# Mutating an antibody against an acyl carrier protein

The target is an acyl carrier protein from Actinomycetota: MATTTITRENVEARVVETIAELGPDPAAVTPDATFESLDVDSLDLVELTQVVEDEFGVAIPSEDAVKLKTVGDAIEYVVAHGS

The starting antibody Fv, numbered sequentially along each chain: VH: QVQLQESGPGLVKPSETLSLTCTVSGGSVNSRRSISGWIRQPPGKGLEWIGSIVGGVLPLYNPSLKSRVTISVDTSKNQFSLKMNSMTAADTAVYYCARNQVPEDSRRRGRGRIYFQYWGQGTLVTVSS VL: QSALTQPPSVSGAPGQRVAISCTGSSANIRPGIYVHWYQQLPRTAPKLLIYGNSNRPSGVPDRFSGSQSGTSASLVITGLQPEDEADYFCQSKDSEPFEIVFGTGTKVTVL

A model of the two together, with the target as the first chain:
């Protein structure tokens, strides 16, 4: 069992679940929410990128990770770079 | 507990490269729940963040210094290092290494973990011809 | 780059209350962007004093407290002691571009 099938729904569900485990209220974790508004710091963001890589096989290099501002940015990145 | 020690030259000539190393004890330099960074302080002045490595993998640099700064990790020696090119007299300062490491079982209250709990003693770097 | 603005100095007699402001902008102090505080005794490294706006690390006396409101943060020292004479720096971050920012520093003098 290598990776989960990449659909927007699967990616969103896993990203939201991962962020909620970090502390934010799940109801606040919406695609247009910023990581800053959710209390997601750079350590959390690094952790999220690793969960995404493990689950979906999509690496998020440092140069791209610093550009992600919202939950939706992360979801779209994974959907766009998945195959 | 976590301790940090800077090492490197105290004198650098103009236009040369500064190379400093910070040795970490009491924690792993590549811990995913850590930030390791360099901060400097010109004599009699305030603190300036130079850059950091977050989670052992994500380098972040002060935008005004980014073109001449590289921060790296040597996991075999449990060290992280600073290289700063093209030094000038304006770069004369005390250079600190600093770090925060969140326990693996720590949880989510007290968020905003990008701060520096542990500091080295600092090393004065003078840039002089 | 931006810096967080602090008064250059404040003073008080032993036992008094002093407050140190840390003023930023919506880019670097707002809900979800935390302010941290450091104490720097003369010729020593900074020491973490307050993190996450208001949390004290173990070993920091409860006469130190922090708060954040709007685009500003405040460090309050009650029951001022001679050993509190030091420089104090706030710290937050700016998100565009990402930068860890320190305040300009405040020297606390105990009279």
């Amino acid at each position: 069992m290598a990776t989960t099938t990449i659909t927007r729904e699967n990616v969103e569900a896993r990203v939201v679940e991962t962020i909620a485990e970090l502390g934010p209220d799940p109801a606040a974790v919406t695609p247009d929410a910023t990581f800053e508004s959710l209390d997601v710091d750079s350590l959390d963001l690094v952790e999220l990128t690793q969960v995404v890589e493990d689950e979906f096989g999509v690496a998020i290099p440092s140069e791209d990770a610093v550009k992600l501002k919202t939950v939706g940015d992360a979801i779209e990145y994974v959907v766009a770079h998945g195959s | 507990q976590v301790q940090l020690q800077e090492s490197g030259p105290g004198l650098v000539k103009p236009s040369e490269t500064l190379s400093l190393t910070c040795t970490v004890s009491g924690g792993s330099v590549n811990s995913r729940r850590s930030i390791s960074g360099w901060i400097r302080q010109p004599p009699g002045k305030g603190l300036e963040w130079i850059g950091s490595i977050v989670g052992g993998v994500l380098p972040l640099y002060n935008p005004s210094l980014k073109s001449r700064v590289t921060i790296s990790v040597d996991t075999s020696k449990n060290q992280f290092s600073l290289k700063m090119n093209s030094m000038t007299a304006a770069d004369t300062a005390v250079y600190y290494c600093a770090r925060n490491q969140v326990p693996e079982d720590s949880r989510r209250r007290g968020r905003g973990r990008i701060y520096f709990q542990y500091w080295g003693q600092g090393t004065l770097v003078t840039v002089s011809s | 780059q931006s810096a967080l603005t602090q008064p250059p100095s404040v003073s008080g007699a032993p036992g008094q209350r002093v407050a140190i402001s840390c003023t930023g902008s919506s880019a670097n102090i707002r809900p979800g962007i935390y302010v941290h505080w450091y104490q720097q005794l003369p010729r020593t490294a900074p020491k973490l004093l307050i993190y996450g706006n208001s949390n004290r690390p173990s070993g920091v006396p409860d006469r130190f407290s922090g708060s954040q409101s709007g685009t500003s943060a405040s460090l309050v020292i009650t029951g001022l002691q001679p050993e509190d004479e030091a420089d104090y720096f706030c710290q937050s971050k700016d998100s565009e571009p990402f930068e860890i920012v320190f305040g300009t520093g405040t020297k606390v003098t105990v009279l």

All structures and binding changes here are computed predictions, not measurements.

## Mutant 1

Problem: Heavy-chain Arg113 forms salt bridges with target Asp41 and Asp44, while light-chain Gly32 grazes target Glu36 and Asp39. Would mutating arginine 113 to tyrosine and glycine 32 to asparagine hurt binding?

Solution: Yes, it is predicted to hurt, so the parent (the best design so far) stays. No reliable pose emerges. Losing a positive charge beside two carboxylates is a plausible cause, though Asn32 may contribute.

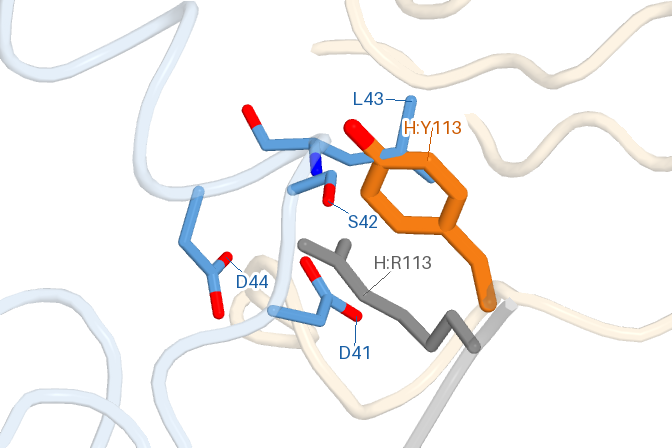
Heavy-chain arginine 113 (gray) to tyrosine (orange), overlaid on the parent's pose near target Asp41 and Asp44 (blue). These views use one predicted model apiece and draw its polar contacts as dashes; some don't hold up in repeat predictions, and the text doesn't count them.

## Mutant 2

Problem: Heavy-chain Ile114, in CDR-H3, rests against target Asp41 and Leu43. Is binding lost with isoleucine 114 to phenylalanine?

Solution: Yes, predicted binding declines sharply, and the mutant cannot be placed confidently. The larger ring may not fit with the surrounding loops as they stand.

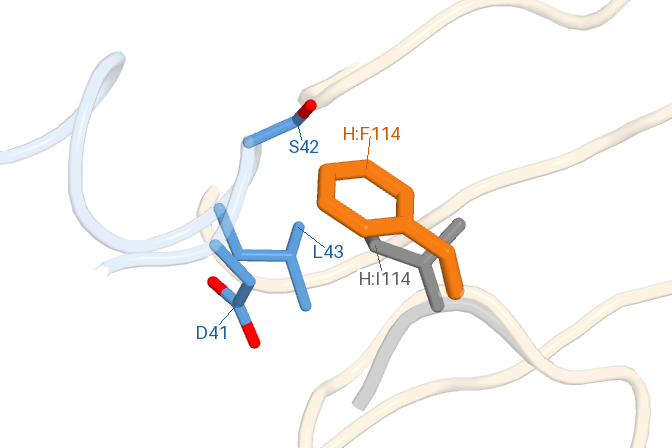
Heavy-chain isoleucine 114 to phenylalanine, overlaid near target Asp41, Ser42 and Leu43.

## Mutant 3

Problem: Heavy-chain Ser34 brushes target Leu43, and heavy-chain Arg108 lies against target Leu22 and Gly23 while pairing with Asp44. Does mutating serine 34 to tyrosine and arginine 108 to phenylalanine improve binding?

Solution: No, it makes predicted binding worse and leaves the pose uncertain. Either aromatic ring might crowd the interface, but their effects cannot be separated.

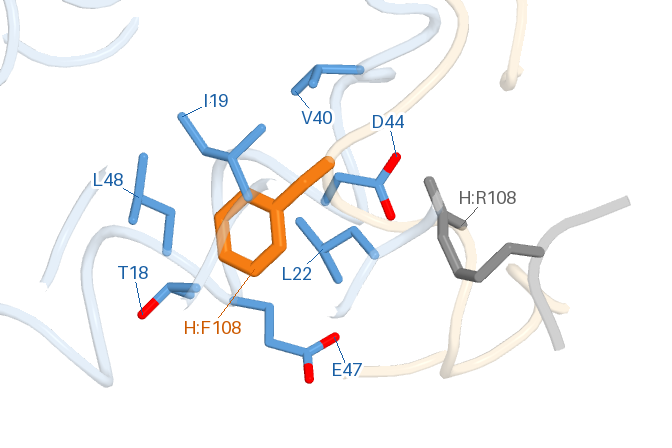
Heavy-chain arginine 108 to phenylalanine, overlaid near target Leu22, Asp44 and Glu47.

## Mutant 4

Problem: Heavy-chain Pro59 skims target Ser62, and light-chain Ser95 hydrogen-bonds to target Glu36. Is proline 59 to tryptophan with serine 95 to arginine an upgrade or a downgrade?

Solution: Neither; it is a predicted sideways move, and the parent stays. Trp59 still only skims Ser62, and Arg95 finds no lasting partner, suggesting that the serine's hydrogen bond is dispensable.

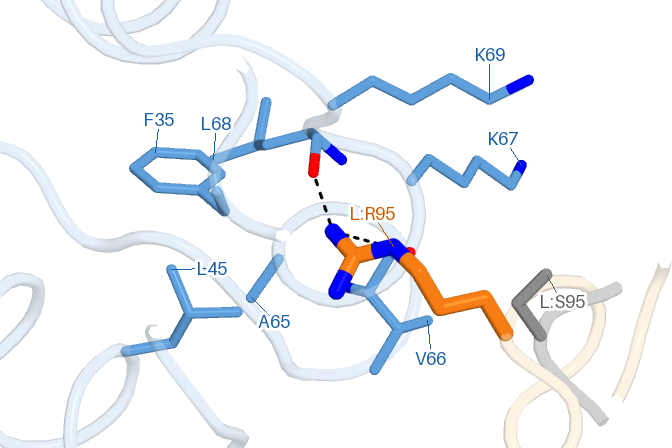
Light-chain serine 95 to arginine, overlaid near target Val66, Lys67 and Lys69.

## Mutant 5

Problem: Heavy-chain Arg109 has no stable target contact, and heavy-chain Gly112 just reaches target Asp41. Would arginine 109 to glutamine with glycine 112 to methionine hurt binding?

Solution: Yes, binding is expected to suffer, and no dependable pose appears. CDR-H3 may need glycine's flexibility, or the lost charge may matter near this acidic surface.

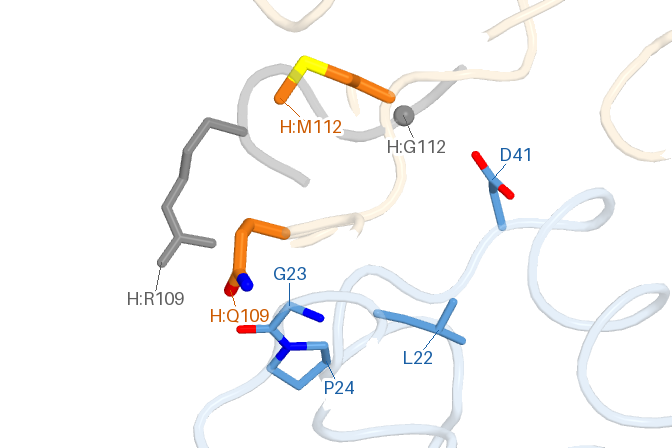
Heavy-chain arginine 109 to glutamine and glycine 112 to methionine, overlaid near target Leu22 and Asp41.

## Mutant 6

Problem: Heavy-chain Gly55 lightly touches target Leu43 and Val46, as heavy-chain Gly112 does target Asp41. Is binding lost with glycine 55 to tyrosine and glycine 112 to arginine?

Solution: Yes, predicted binding declines, with the placement unresolved. Even a positive charge at 112 does not carry this pair, perhaps because one or both sites lack room for a side chain.

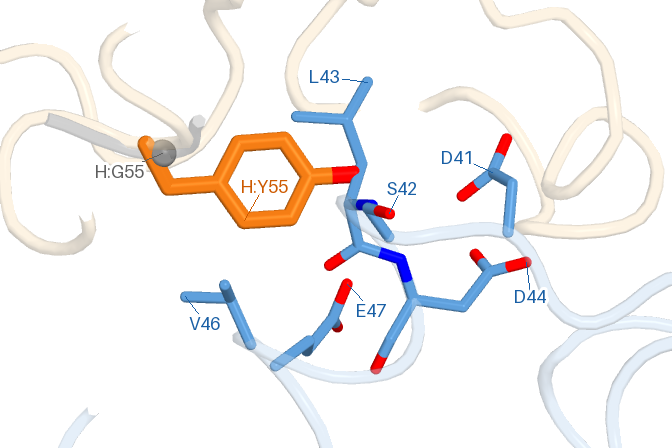
Heavy-chain glycine 55 to tyrosine, overlaid near target Leu43, Val46 and Glu47.

## Mutant 7

Problem: Heavy-chain Leu58 nestles against target Val46, Ser62 and Val66. Heavy-chain Arg113 grips target Asp41 and Asp44 and leans on Leu43. Does leucine 58 to phenylalanine with arginine 113 to glycine improve binding?

Solution: No, it makes predicted binding far worse, with no trustworthy pose. Both mutants lacking Arg113 fare poorly, which suggests that its salt bridges matter, although neither isolates it.

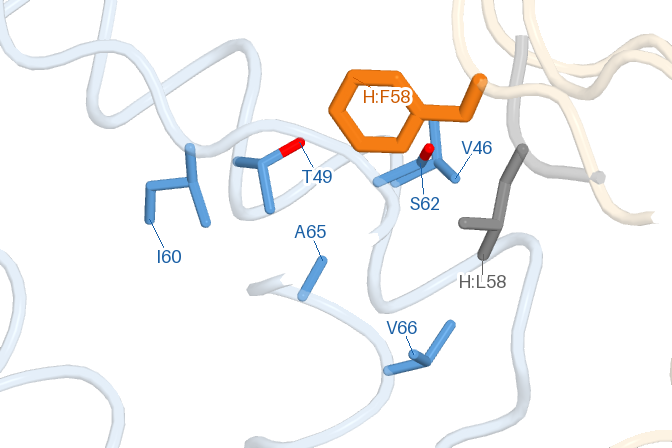
Heavy-chain leucine 58 to phenylalanine, near target Val46, Ser62 and Val66.

## Mutant 8

Problem: Light-chain Glu99, in CDR-L3, makes no consistent target contact. Is glutamate 99 to leucine an upgrade or a downgrade?

Solution: A large predicted upgrade, and this mutant becomes the parent. Leu99 also stays off the target, but other contacts shift. Light-chain Lys93 pairs with target Glu36, light-chain Phe98 meets target Asp41, and heavy-chain Leu58 reaches target Leu45. Light-chain Tyr34 loses its hydrogen bond to target Asp39, and light-chain Glu96 its salt bridge to target Lys69. Removing a negative charge may ease repulsion from the acidic target or reshape the loop.

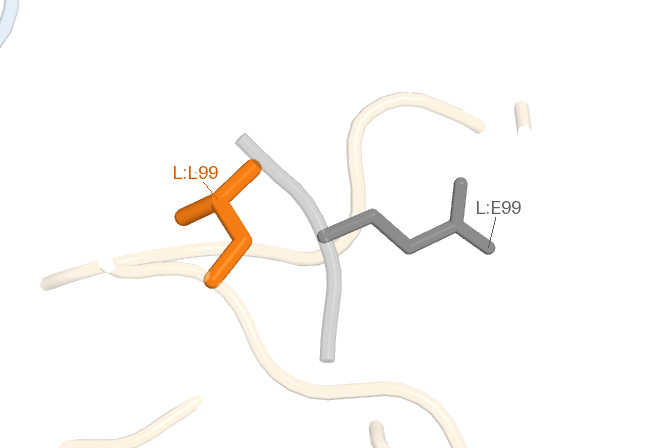
Light-chain glutamate 99 to leucine, with no target residue close enough to draw.

## Mutant 9

Problem: Heavy-chain Gly55 grazes target Leu43, while heavy-chain Leu58 sits against target Leu45, Val46 and Ser62. Would glycine 55 to methionine with leucine 58 to threonine hurt binding?

Solution: Yes, it is predicted to hurt badly, and the pose becomes doubtful. CDR-H2 may need both a tiny residue at 55 and leucine's particular shape against this largely hydrophobic patch.

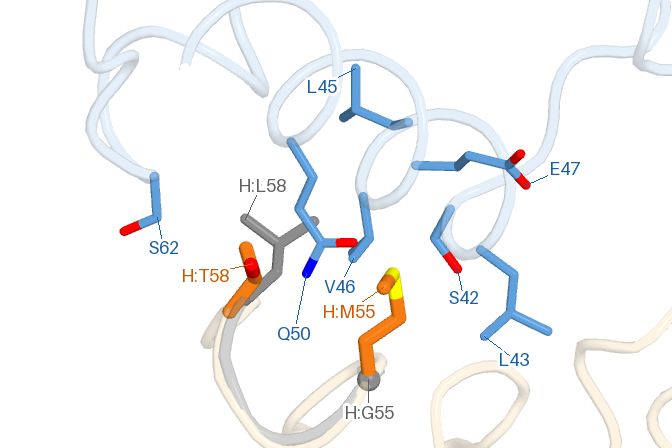
Heavy-chain glycine 55 to methionine and leucine 58 to threonine, overlaid near target Leu43, Leu45 and Val46.

## Mutant 10

Problem: With light-chain Leu99 in place, heavy-chain Ile114 still contacts target Asp41 and Leu43. Is binding lost with isoleucine 114 to phenylalanine in this parent?

Solution: Yes, predicted binding again falls steeply, without a convincing pose. The light-chain mutation alone apparently does not accommodate the ring.

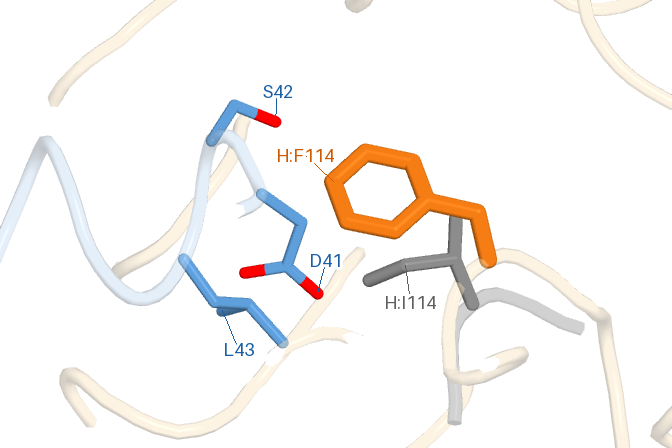
Heavy-chain isoleucine 114 to phenylalanine, beside target Asp41, Ser42 and Leu43.

## Mutant 11

Problem: Heavy-chain Gln117, in CDR-H3, has no steady hold on the target. Does glutamine 117 to glutamate improve binding?

Solution: No, it is roughly neutral in the prediction and is not kept. Glu117 probably lies too far away for its charge to matter much. Heavy-chain Arg108 loses its salt bridge to target Asp44 at little apparent cost.

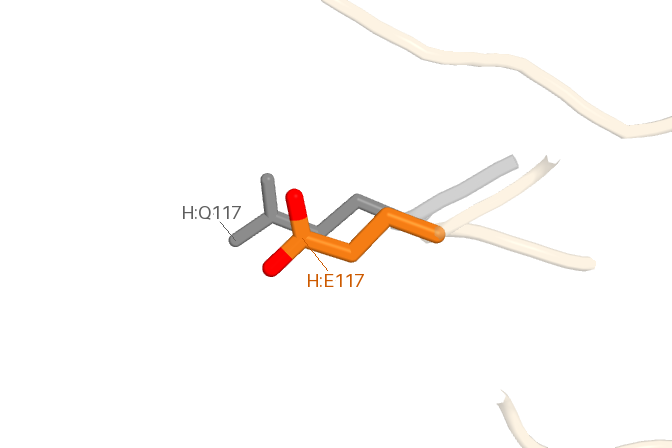
Heavy-chain glutamine 117 to glutamate, with no target residue in range.

## Mutant 12

Problem: Heavy-chain Arg32 hydrogen-bonds to target Gln50, and heavy-chain Arg111 forms a salt bridge with target Asp39. Is arginine 32 to threonine with arginine 111 to serine an upgrade or a downgrade?

Solution: Neither; predicted binding holds level, and the parent stays. Thr32 only brushes target Leu43 and Gln50, Ser111 loses contact, and heavy-chain Arg108 releases target Leu22 and Asp44. New packing may compensate: heavy-chain Ile35 meets target Leu43, and heavy-chain Arg109 meets target Leu22 and Gly23.

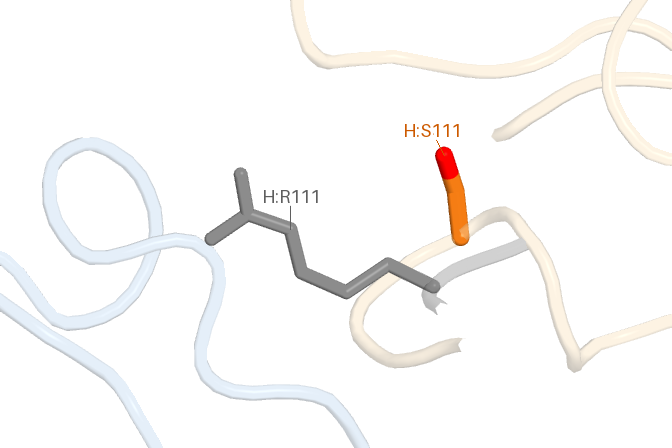
Heavy-chain arginine 111 to serine, with no target residue near enough to show.

## Mutant 13

Problem: Heavy-chain Arg108 hydrogen-bonds to the backbone of target Leu22, Leu38 and Asp39 and pairs with Asp44. Would arginine 108 to glutamine hurt binding?

Solution: No, the prediction shows no real effect, and the parent stays. Gln108 makes no lasting contact, while light-chain Phe98 picks up target Val40. The arginine's bonds may barely repay the cost of shedding water and immobilizing a long side chain.

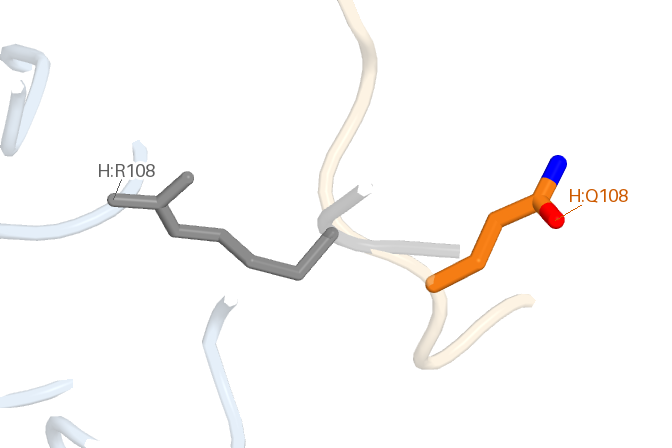
Heavy-chain arginine 108 to glutamine, with no target residue in range.

## Mutant 14

Problem: Heavy-chain Arg111 lies against target Asp39 and pairs with its charge. Is binding lost with arginine 111 to tyrosine?

Solution: No, predicted binding is preserved, though the mutant is not adopted. Tyr111 holds no steady contact. Heavy-chain Arg108 loses its bond to target Leu22, and light-chain Lys93 its packing against target Glu36. With serine also tolerated, the salt bridge at 111 looks optional.

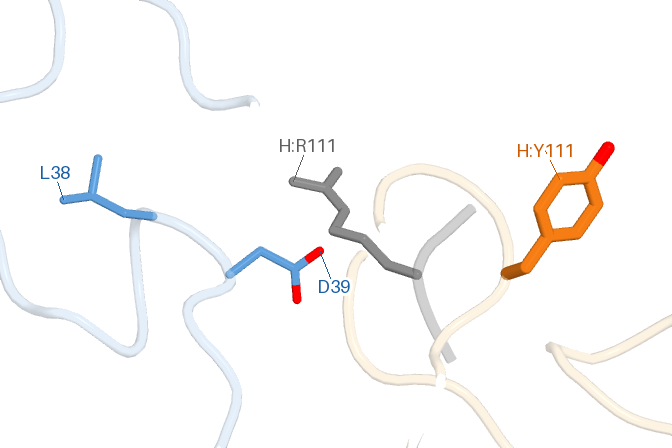
Heavy-chain arginine 111 to tyrosine, near target Leu38 and Asp39.

## Mutant 15

Problem: Heavy-chain Arg108 still engages target Leu22, Leu38, Asp39 and Asp44. Does arginine 108 to asparagine improve binding?

Solution: No, the computed effect is roughly neutral, so the parent stays. Asn108 disengages, and neighboring Arg109 takes over the salt bridge to target Asp44. This arginine-rich loop seems to have charges to spare.

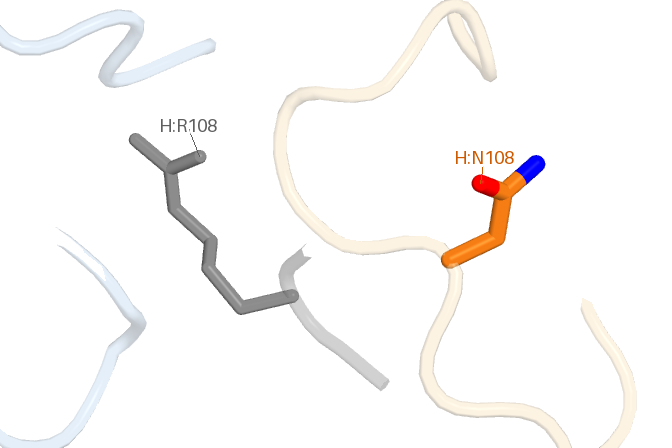
Heavy-chain arginine 108 to asparagine, with no target residue close enough to draw.

## Mutant 16

Problem: Heavy-chain Pro59 rests on target Ser62, and heavy-chain Ile114 on target Asp41 and Leu43. Is proline 59 to leucine with isoleucine 114 to phenylalanine an upgrade or a downgrade?

Solution: A predicted upgrade, giving a new parent. The Leu59 backbone hydrogen-bonds to target Ser62, and Phe114 settles against target Ser42. Heavy-chain Ile35 gains target Leu43, and light-chain Ile33 replaces Lys93 in packing against target Glu36. Heavy-chain Leu58 and Arg108 lose their respective links to target Leu45 and Leu22.

Phe114 alone is strongly unfavorable in this same background, so Leu59 changes its fate, perhaps by letting the antibody sit differently. Leu59 alone is untested.

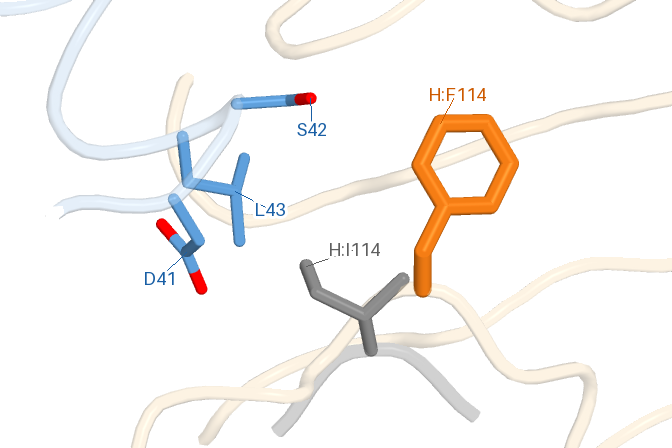
Heavy-chain isoleucine 114 to phenylalanine, with target Asp41, Ser42 and Leu43.

## Mutant 17

Problem: The backbones of heavy-chain Leu59 and Gly110 hydrogen-bond to target Ser62 and Asp39, respectively. Would leucine 59 to tyrosine with glycine 110 to alanine hurt binding?

Solution: Yes, it is predicted to hurt greatly. Both bonds vanish: Tyr59 loses steady contact, and Ala110 merely grazes target Glu21. Light-chain Ile33 also leaves target Glu36. Phe114 may depend on Leu59, or alanine may distort CDR-H3.

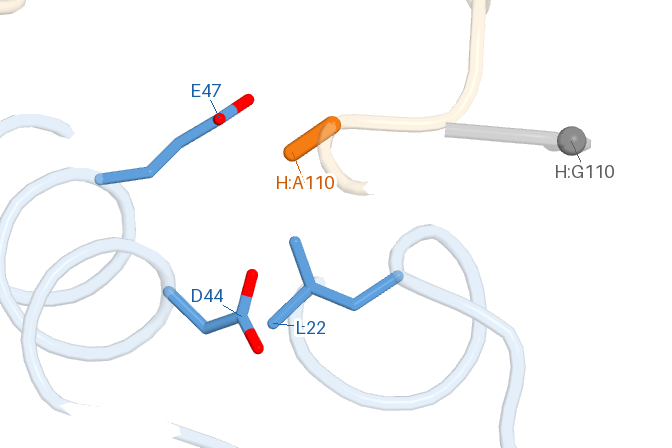
Heavy-chain glycine 110 to alanine, overlaid near target Leu22, Asp44 and Glu47.

## Mutant 18

Problem: Heavy-chain Arg33 now only brushes target Leu43, and heavy-chain Asn100 has no stable target contact. Is binding lost with arginine 33 to asparagine and asparagine 100 to leucine?

Solution: No, predicted binding is gained, and both mutations are kept. Asn33 still brushes Leu43 and Leu100 stays off the target, while heavy-chain Arg113 adds packing against target Asp41. These contacts do little to explain the gain or say which mutation supplies it.

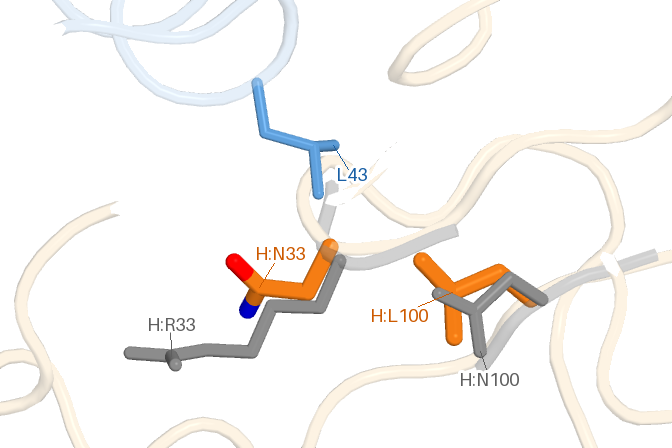
Heavy-chain arginine 33 to asparagine and asparagine 100 to leucine, with target Leu43.

## The final design

Mutant 18 is the best overall, with a confidently modelled interface and far better predicted binding than the start. It carries light-chain Leu99 and heavy-chain Asn33, Leu59, Leu100 and Phe114: VH: QVQLQESGPGLVKPSETLSLTCTVSGGSVNSRNSISGWIRQPPGKGLEWIGSIVGGVLLLYNPSLKSRVTISVDTSKNQFSLKMNSMTAADTAVYYCARLQVPEDSRRRGRGRFYFQYWGQGTLVTVSS VL: QSALTQPPSVSGAPGQRVAISCTGSSANIRPGIYVHWYQQLPRTAPKLLIYGNSNRPSGVPDRFSGSQSGTSASLVITGLQPEDEADYFCQSKDSEPFLIVFGTGTKVTVL

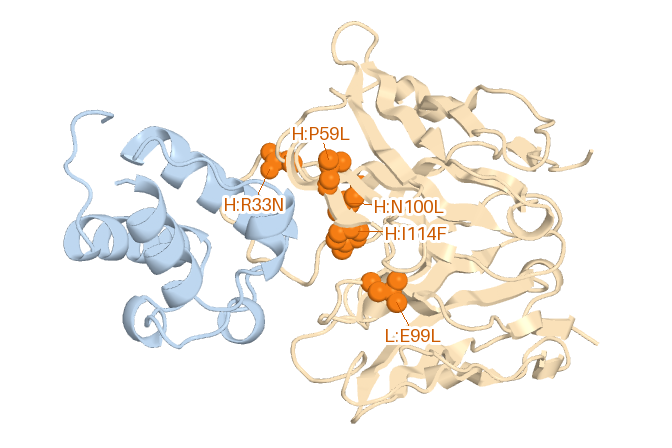
The final complex, with the target pale blue, the antibody pale orange and mutated side chains as orange spheres.

## What this target wants

The predictions favor a positive charge at heavy-chain 113, where arginine bridges target Asp41 and Asp44. They also favor aliphatic side chains at heavy-chain 35, 54, 57, 58 and 60, covering target Leu43, Val46 and Val66. Heavy-chain Leu59 adds a backbone bond to target Ser62, and heavy-chain Phe114, against target Ser42, is favored only alongside it.

Light-chain Arg30 and Tyr34 supply charged and polar partners for target Glu36 and Asp39, though neither is tested by mutation. Heavy-chain arginines 32, 108 and 111 appear replaceable.

The predictions argue against glutamate at light-chain 99, where leucine does much better without steadily touching the target. More tentatively, since the evidence comes from paired mutations, they discourage replacing heavy-chain Arg113 or Leu58, or enlarging heavy-chain glycines 55, 110 and 112.